Engineer: This site mixes greasy side chains and backbone groups with lysines and a histidine, so a binder has to cover nonpolar surface while satisfying polar neighbours. The target is the AMP-binding enzyme C-terminal domain-containing protein from Lactiplantibacillus garii.

Target sequence: MSAYVIERELLRHPHIQEAAAVGLKDHRLGEIIGAFIVATPGNTGLTLTMIKNFLAARGVAKKFWPEKIKIVAQLPRTSSGKVKKHQLVLAAQTDSPIISHDHAGHDSGWGVTMEA

Starting 93-residue minibinder: SEEERLKRKVINKMLNYYASGEDPGGFGSGLVNILEELLSKFSLEEVKKIKNLYEEIAKEFKEKAKDIIDEDDAEDAAEVLSLLIDKVIKEKQ

The two are predicted to dock like this:
Amino acid sequence: MSAYVIERELLRHPHIQEAAAVGLKDHRLGEIIGAFIVATPGNTGLTLTMIKNFLAARGVAKKFWPEKIKIVAQLPRTSSGKVKKHQLVLAAQTDSPIISHDHAGHDSGWGVTMEA
Amino acid sequence: SEEERLKRKVINKMLNYYASGEDPGGFGSGLVNILEELLSKFSLEEVKKIKNLYEEIAKEFKEKAKDIIDEDDAEDAAEVLSLLIDKVIKEKQ
Repeated sequence: MSAYVIERELLRHPHIQEAAAVGLKDHRLGEIIGAFIVATPGNTGLTLTMIKNFLAARGVAKKFWPEKIKIVAQLPRTSSGKVKKHQLVLAAQTDSPIISHDHAGHDSGWGVTMEA
Repeated sequence: SEEERLKRKVINKMLNYYASGEDPGGFGSGLVNILEELLSKFSLEEVKKIKNLYEEIAKEFKEKAKDIIDEDDAEDAAEVLSLLIDKVIKEKQ
């Protein structure tokens, strides 16, 4: 399963405007999937449970479901428009368990605690 | 020299990563993982030397990566290296 397949499935959700699936270190499983999500206006209340239920309904295999999500105001992009996934990975791994409002550098959605 | 050895290790690790096409599934973790692993094996003193050499490393990496990846991807990779260097120094202190 590629990240692009998961992102495409997420983008079928009516309340998801943008999505980036990234790999995060996990001491127990090695690597897990985290999803950074830009919600449509007024829909920032998306939860991990809602996302998992949606992916189940799409027939996406459980092992490819995100284990963590974070609702963000925007995704960091290069000048050509590519998502800076390496930076998302680094930010997310730095923030667990000290994910907070401070050292993300922007406060743009990083104050939202990722659901485990 | 030791400076040249350190530069070679970092530049070559980054170039080999991109030349091999390694980013399993497009999840973006590969570069972070290989650079963290590499830098963790150096002493604090050696990582500080790598920090002092960053501009030379970034310049040479970007020059050599032109035939492998887009310029904006090379800029992003160099930026990630800078962030990881600072992270690893903080962890080793």

Analyst: All structures and binding effects here are computed predictions, not laboratory measurements. The binder's loop from G25 to S29 lies against target A3, G23 and their neighbours. Its helices 2 and 4 meet the target helix bearing H86 and L90, while its acidic residues pair with target K25, K82 and K84. The starting design is our initial running best.

Engineer: Tell me whether F27L, S29A and E79A together leave predicted binding better or worse.

Analyst: Worse, with no reliable pose. In the starting design, binder F27 rests against target S2, A3, I6, A21, V22 and I33, S29 hydrogen-bonds to target E31, and E79 pairs with target K84. The mutant gives up a ring and two polar groups at once, so the blame cannot be assigned.

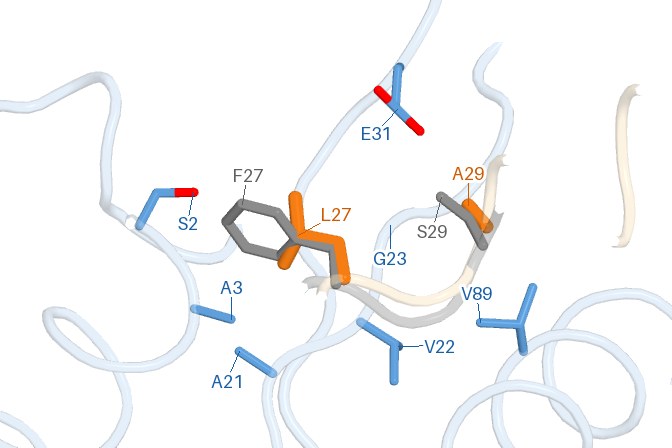
F27L and S29A near target A3, V22 and E31, with old side chains gray, new ones orange and target residues blue. Dashes in these pictures mark polar contacts in a single prediction; some don't hold up in repeat predictions, and the text doesn't count them.

Engineer: Which better describes F27M with D73N: a stronger binder or a weaker one?

Analyst: Neither; it is predicted to bind equivalently. Methionine keeps much of the ring's packing and the backbone hydrogen bond to target G23, suggesting that a flexible hydrophobe can serve. On binder helix 4, neutral N73 loses the salt bridge to target K82. Neither mutation is kept.

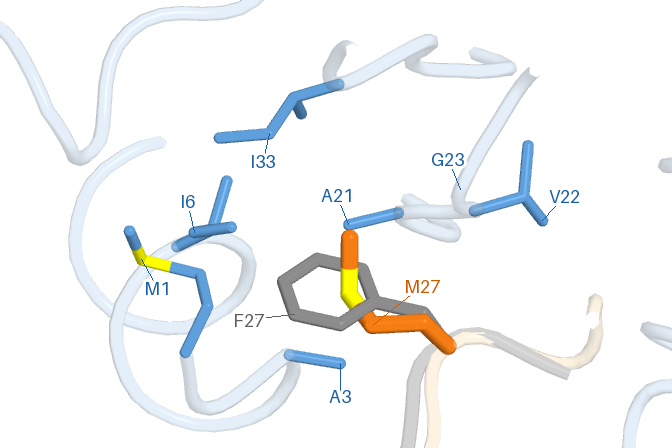
F27M beside target A3, I6, V22 and I33.

Engineer: Do F27L, V32L and E79Q leave affinity intact?

Analyst: No, predicted affinity drops, and the pose is uncertain. Binder V32, on helix 2, originally touches target H86 and V89. Both mutants with F27L also remove the charge at binder position 79, so either change could matter, as could the larger L32.

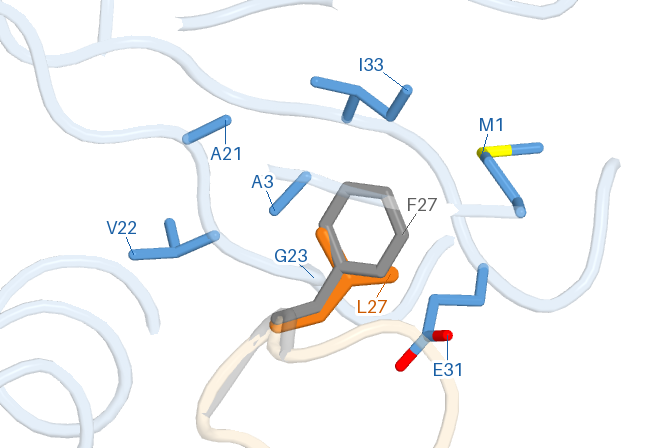
F27L near target A21, V22, G23 and I33.

Engineer: Is the V10I, K64L mutant a weaker or stronger partner?

Analyst: Apparently neither, in the prediction. These positions on binder helices 1 and 3 have no consistent target contact before or after, so the added hydrophobicity presumably has nothing to engage. The running best stands.

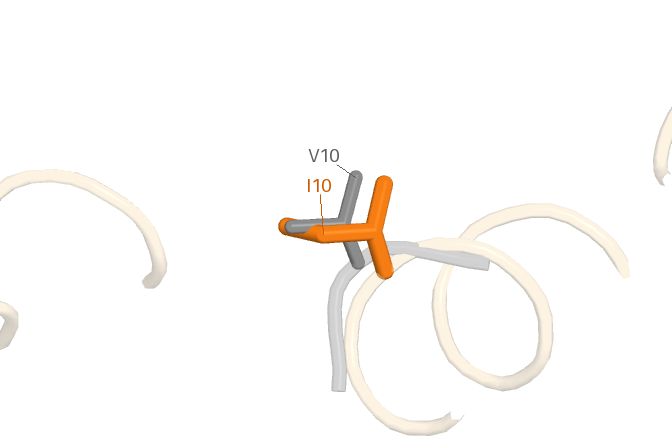
V10I, with no target residue close enough to draw.

Engineer: Up, down or flat: how does G28S with K87L affect binding?

Analyst: Down, as modelled. Binder S28 keeps the backbone hydrogen bond to target H86 and adds contact with K85, while binder L87 touches target T94 as well as L90. However, binder S29 loses target V89, and V32 loses H86. The contacts give no clear reason for the decline.

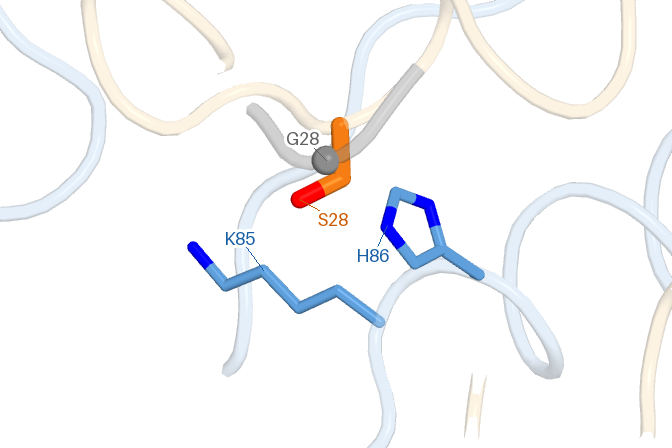
G28S beside target K85 and H86.

Engineer: Tell me whether G25D makes binding better or worse.

Analyst: Neither; predicted binding looks about equal. This binder loop position holds target A3 through a backbone hydrogen bond, which aspartate preserves. The salt bridge from binder E36 to target K25 disappears at no evident cost.

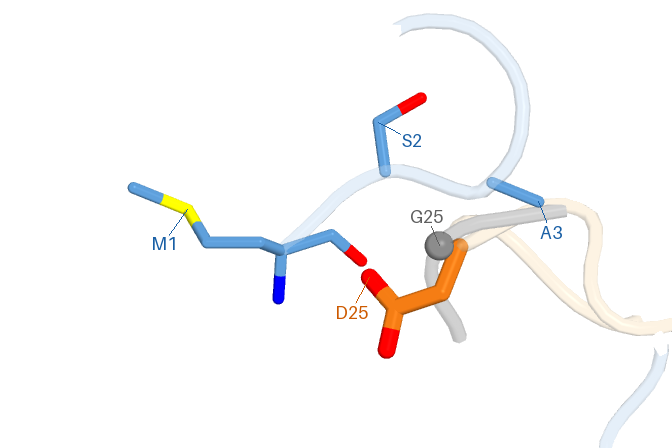
G25D near target M1, S2 and A3.

Engineer: Which describes G25L, a stronger binder or a weaker one?

Analyst: Neither; the modelled binding is equivalent, and the bond to target A3 survives again. With an acid and a hydrophobe both tolerated, the backbone seems to do the work here. The running best keeps its glycine.

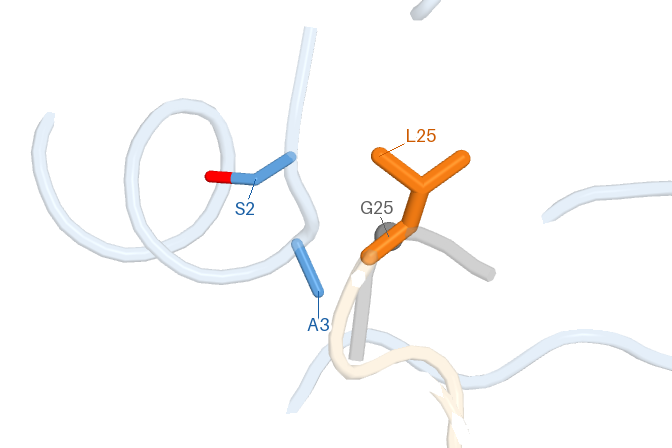
G25L near target S2 and A3.

Engineer: Does F27N leave affinity intact?

Analyst: No, predicted affinity drops sharply, and no convincing pose emerges. This mutation isolates binder position 27. A short polar amide probably cannot cover the nonpolar patch at target I6, V22 and I33 as phenylalanine or methionine does.

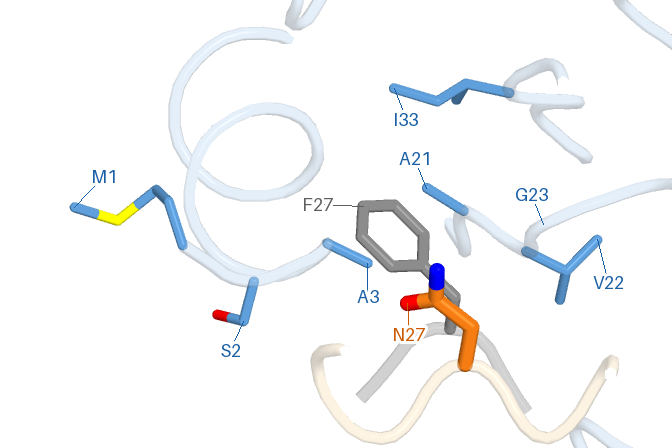
F27N near target A3, V22 and I33.

Engineer: Is the K87Q mutant a weaker or stronger partner?

Analyst: Neither, the prediction suggests. On binder helix 4, lysine lies against target L90, whereas glutamine touches T94. The positive charge appears dispensable, but without a gain the mutation is not adopted.

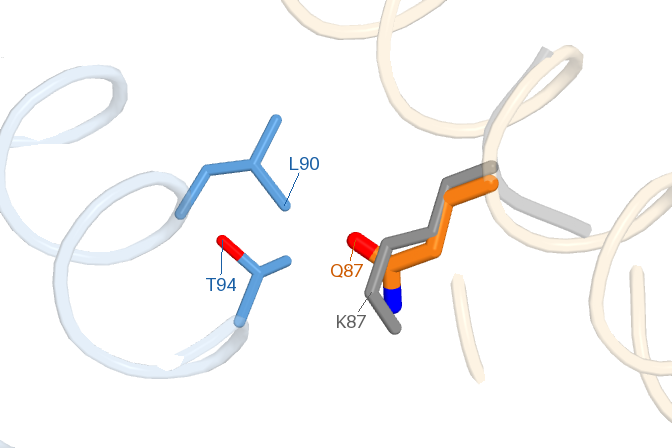
K87Q beside target L90 and T94.

Engineer: Up, down or flat for L84E?

Analyst: Down, by prediction. Binder L84 sits against target L90, which glutamate only grazes, and binder K87 loses that leucine too. A carboxylate is likely a poor substitute where two nonpolar side chains meet.

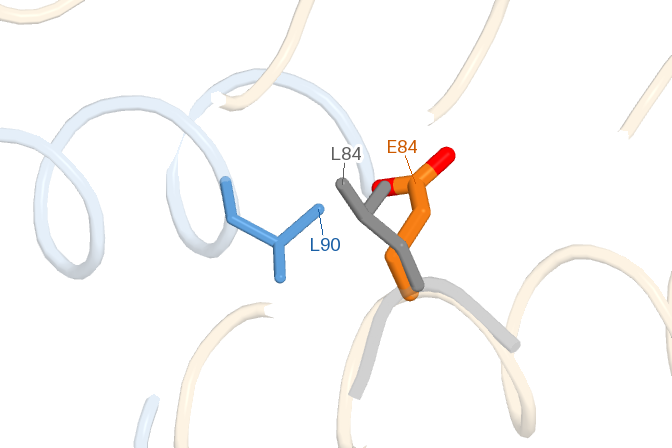
L84E beside target L90.

Engineer: Tell me whether E36Y leaves binding better or worse.

Analyst: Worse, as computed. Binder E36, on helix 2, forms a salt bridge with target K25, while tyrosine finds no lasting contact. The lost charge may contribute, but G25D loses the same bridge harmlessly, so that alone is an incomplete explanation.

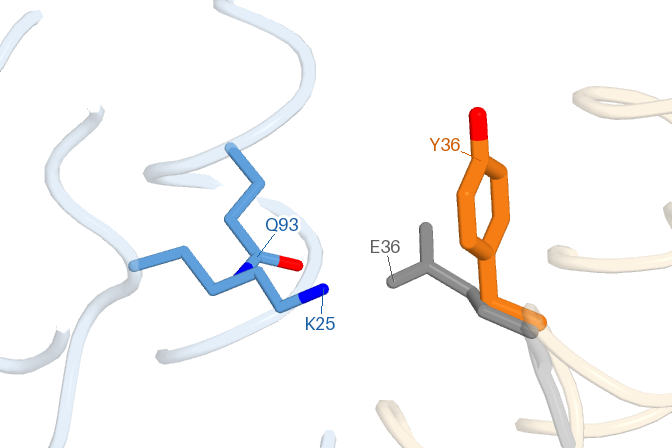
E36Y near target K25 and Q93.

Engineer: Which better describes G28Y: a stronger binder or a weaker one?

Analyst: A stronger binder in the prediction, and the new running best. Glycine offers target H86 only a backbone hydrogen bond; tyrosine trades that for packing against both K85 and H86. A broad ring plausibly covers the lysine's hydrocarbon stem and the histidine better than glycine or serine can. Elsewhere, binder Y18 gains contact with target H86 and binder N33 bonds to Q93, although the E36 salt bridge is lost.

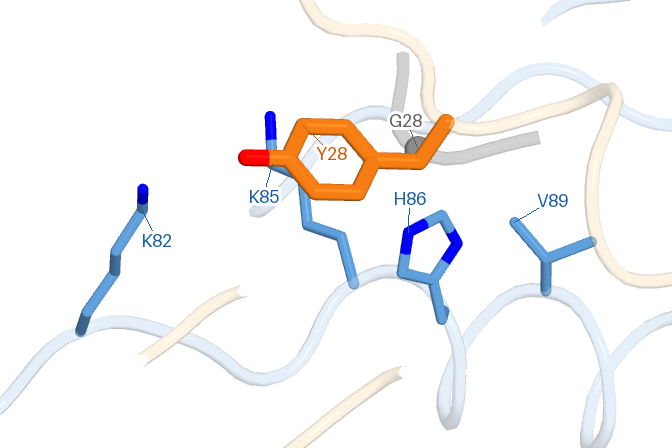
G28Y near target K82, K85, H86 and V89.

Engineer: Do G26D, S29H and N33E leave that design's affinity intact?

Analyst: No, predicted affinity falls steeply. Binder position 26 loses its backbone hydrogen bond to target K85, position 29 its bond to E31, and position 33 its bond to Q93. The loop also loses its backbone bond to target A3. Larger residues may not fit this close-lying loop, though no single mutation is isolated.

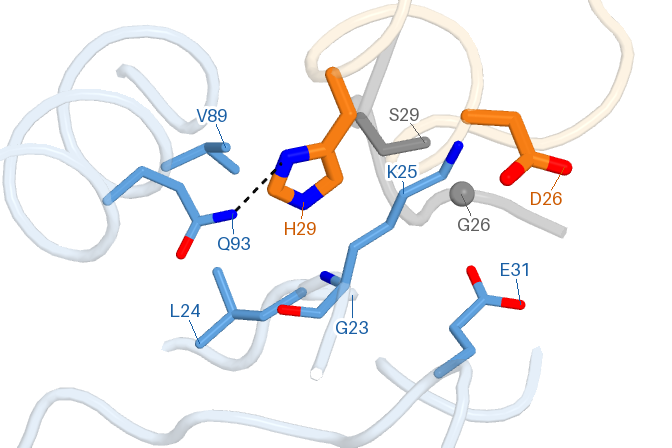
S29H and G26D near target G23, K25 and E31, with the old binder laid onto the new pose.

Engineer: Is the F27Y, D67E mutant a weaker or stronger partner?

Analyst: Stronger, it appears from the model, and both mutations enter the running best. Binder Y27 keeps most of the ring's packing and the backbone bond to target G23, and adds a hydrogen bond to the backbone of target M1. Position 67, on binder helix 3, stays clear of the target. That makes tyrosine the likelier cause, though it is not tested alone.

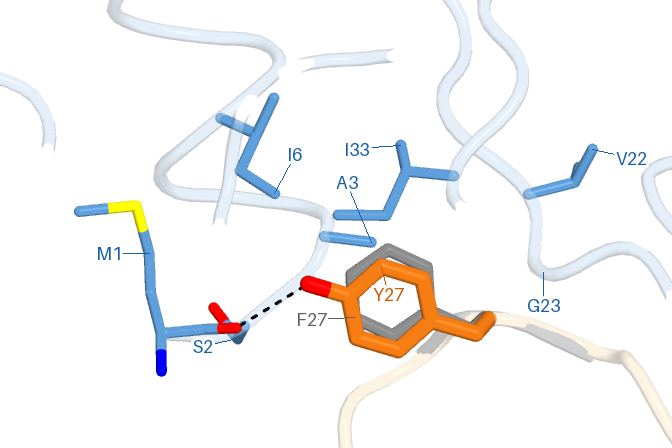
F27Y among target M1, A3, I6, V22 and I33.

Engineer: Up, down or flat for Y18F, G25D and D86E?

Analyst: Far down, in the prediction. On binder helix 1, F18 still touches target H86 but lacks the hydroxyl that bonded to it. Binder D25 keeps the backbone bond to target A3, and binder position 86 has no steady contact either way. These small differences do not readily explain so large a fall.

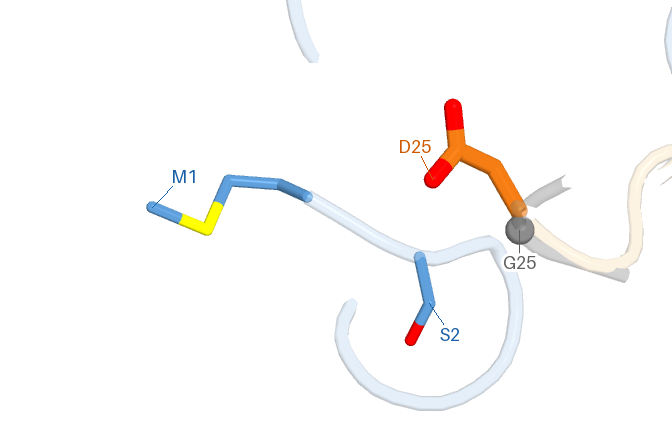
G25D near target M1 and S2.

Engineer: Tell me whether Y18F, P24K and G25D leave binding better or worse.

Analyst: Better, as predicted, and all three join the running best. Binder F18 and D25 behave as before, but binder D23 now hydrogen-bonds to target H86, and K24 brushes target Y4. Replacing proline may free the loop to bring D23 into place. Y18F and G25D appear in both mutants, so the contrast lies in adding P24K, omitting D86E, or both.

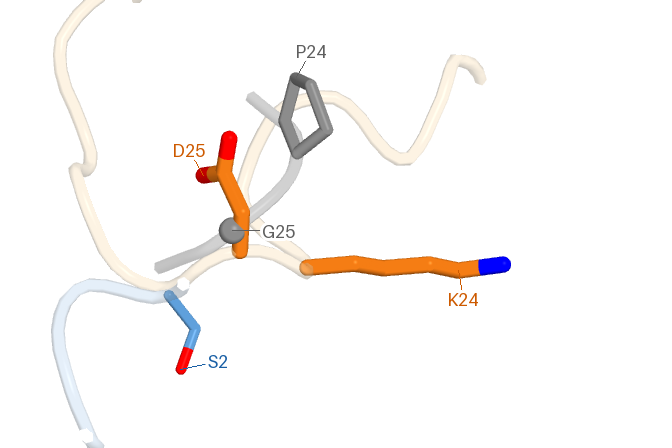
G25D and P24K near target S2.

Engineer: Which better describes K24E, Y27F and D76W together: a stronger binder or a weaker one?

Analyst: A much weaker one by prediction, with no trustworthy pose. Binder D76, on helix 4, hydrogen-bonds to the backbone of target K85, H86 and Q87, and to the Q87 side chain. A carboxylate suits the exposed amides at the start of a helix, and bulky tryptophan cannot replace it. Since earlier designs manage with F27, I suspect D76W, though the charge reversal at binder position 24 could also matter. None is kept.

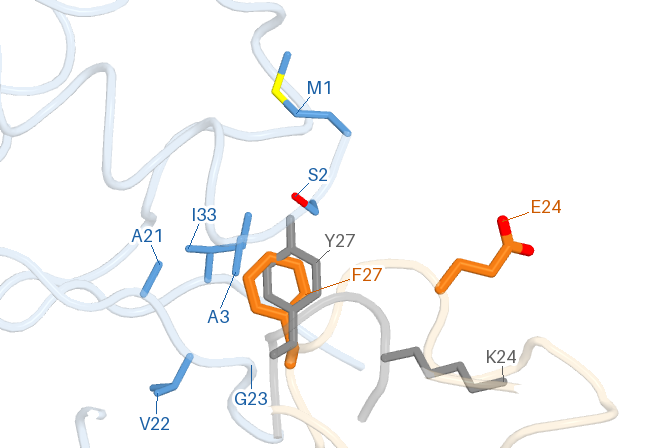
Y27F and K24E, with target M1, A3, V22 and I33.

Engineer: Which design comes out best overall?

Analyst: The one carrying Y18F, P24K, G25D, F27Y, G28Y and D67E. It is predicted to bind far better than the start, with a confidently modelled interface.

Final sequence: SEEERLKRKVINKMLNYFASGEDKDGYYSGLVNILEELLSKFSLEEVKKIKNLYEEIAKEFKEKAKEIIDEDDAEDAAEVLSLLIDKVIKEKQ

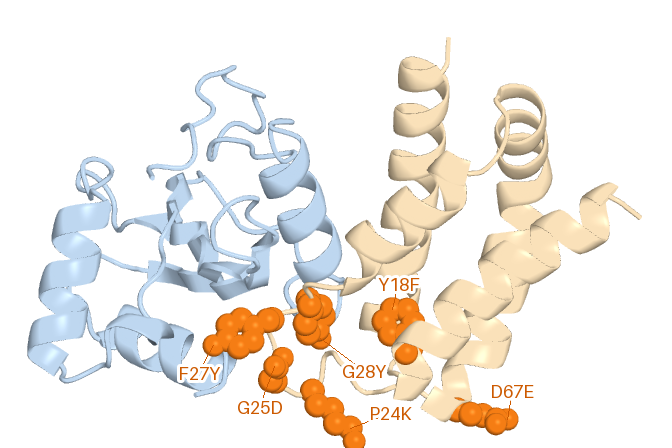
The whole final complex, with the target pale blue, the binder pale orange and side chains that differ from the start as orange spheres.

Engineer: What does this target want from a binder?

Analyst: The predictions favor a large, mostly nonpolar side chain at binder position 27, covering target I6, V22 and I33, with tyrosine also reaching the M1 backbone. They favor a ring at binder position 28 against target K85 and H86, and a hydrophobe at binder position 84 against target L90. Binder position 25 works through its backbone and tolerates varied side chains, while position 87 needs no charge.

With less direct evidence, they favor keeping binder G26 and S29 small, D76 at the start of the target helix, and acids at binder positions 36 and 79 facing target K25 and K84. They argue against a short polar residue at binder position 27, an acid at 84, tyrosine at 36, and mutation sets that crowd the loop or displace D76.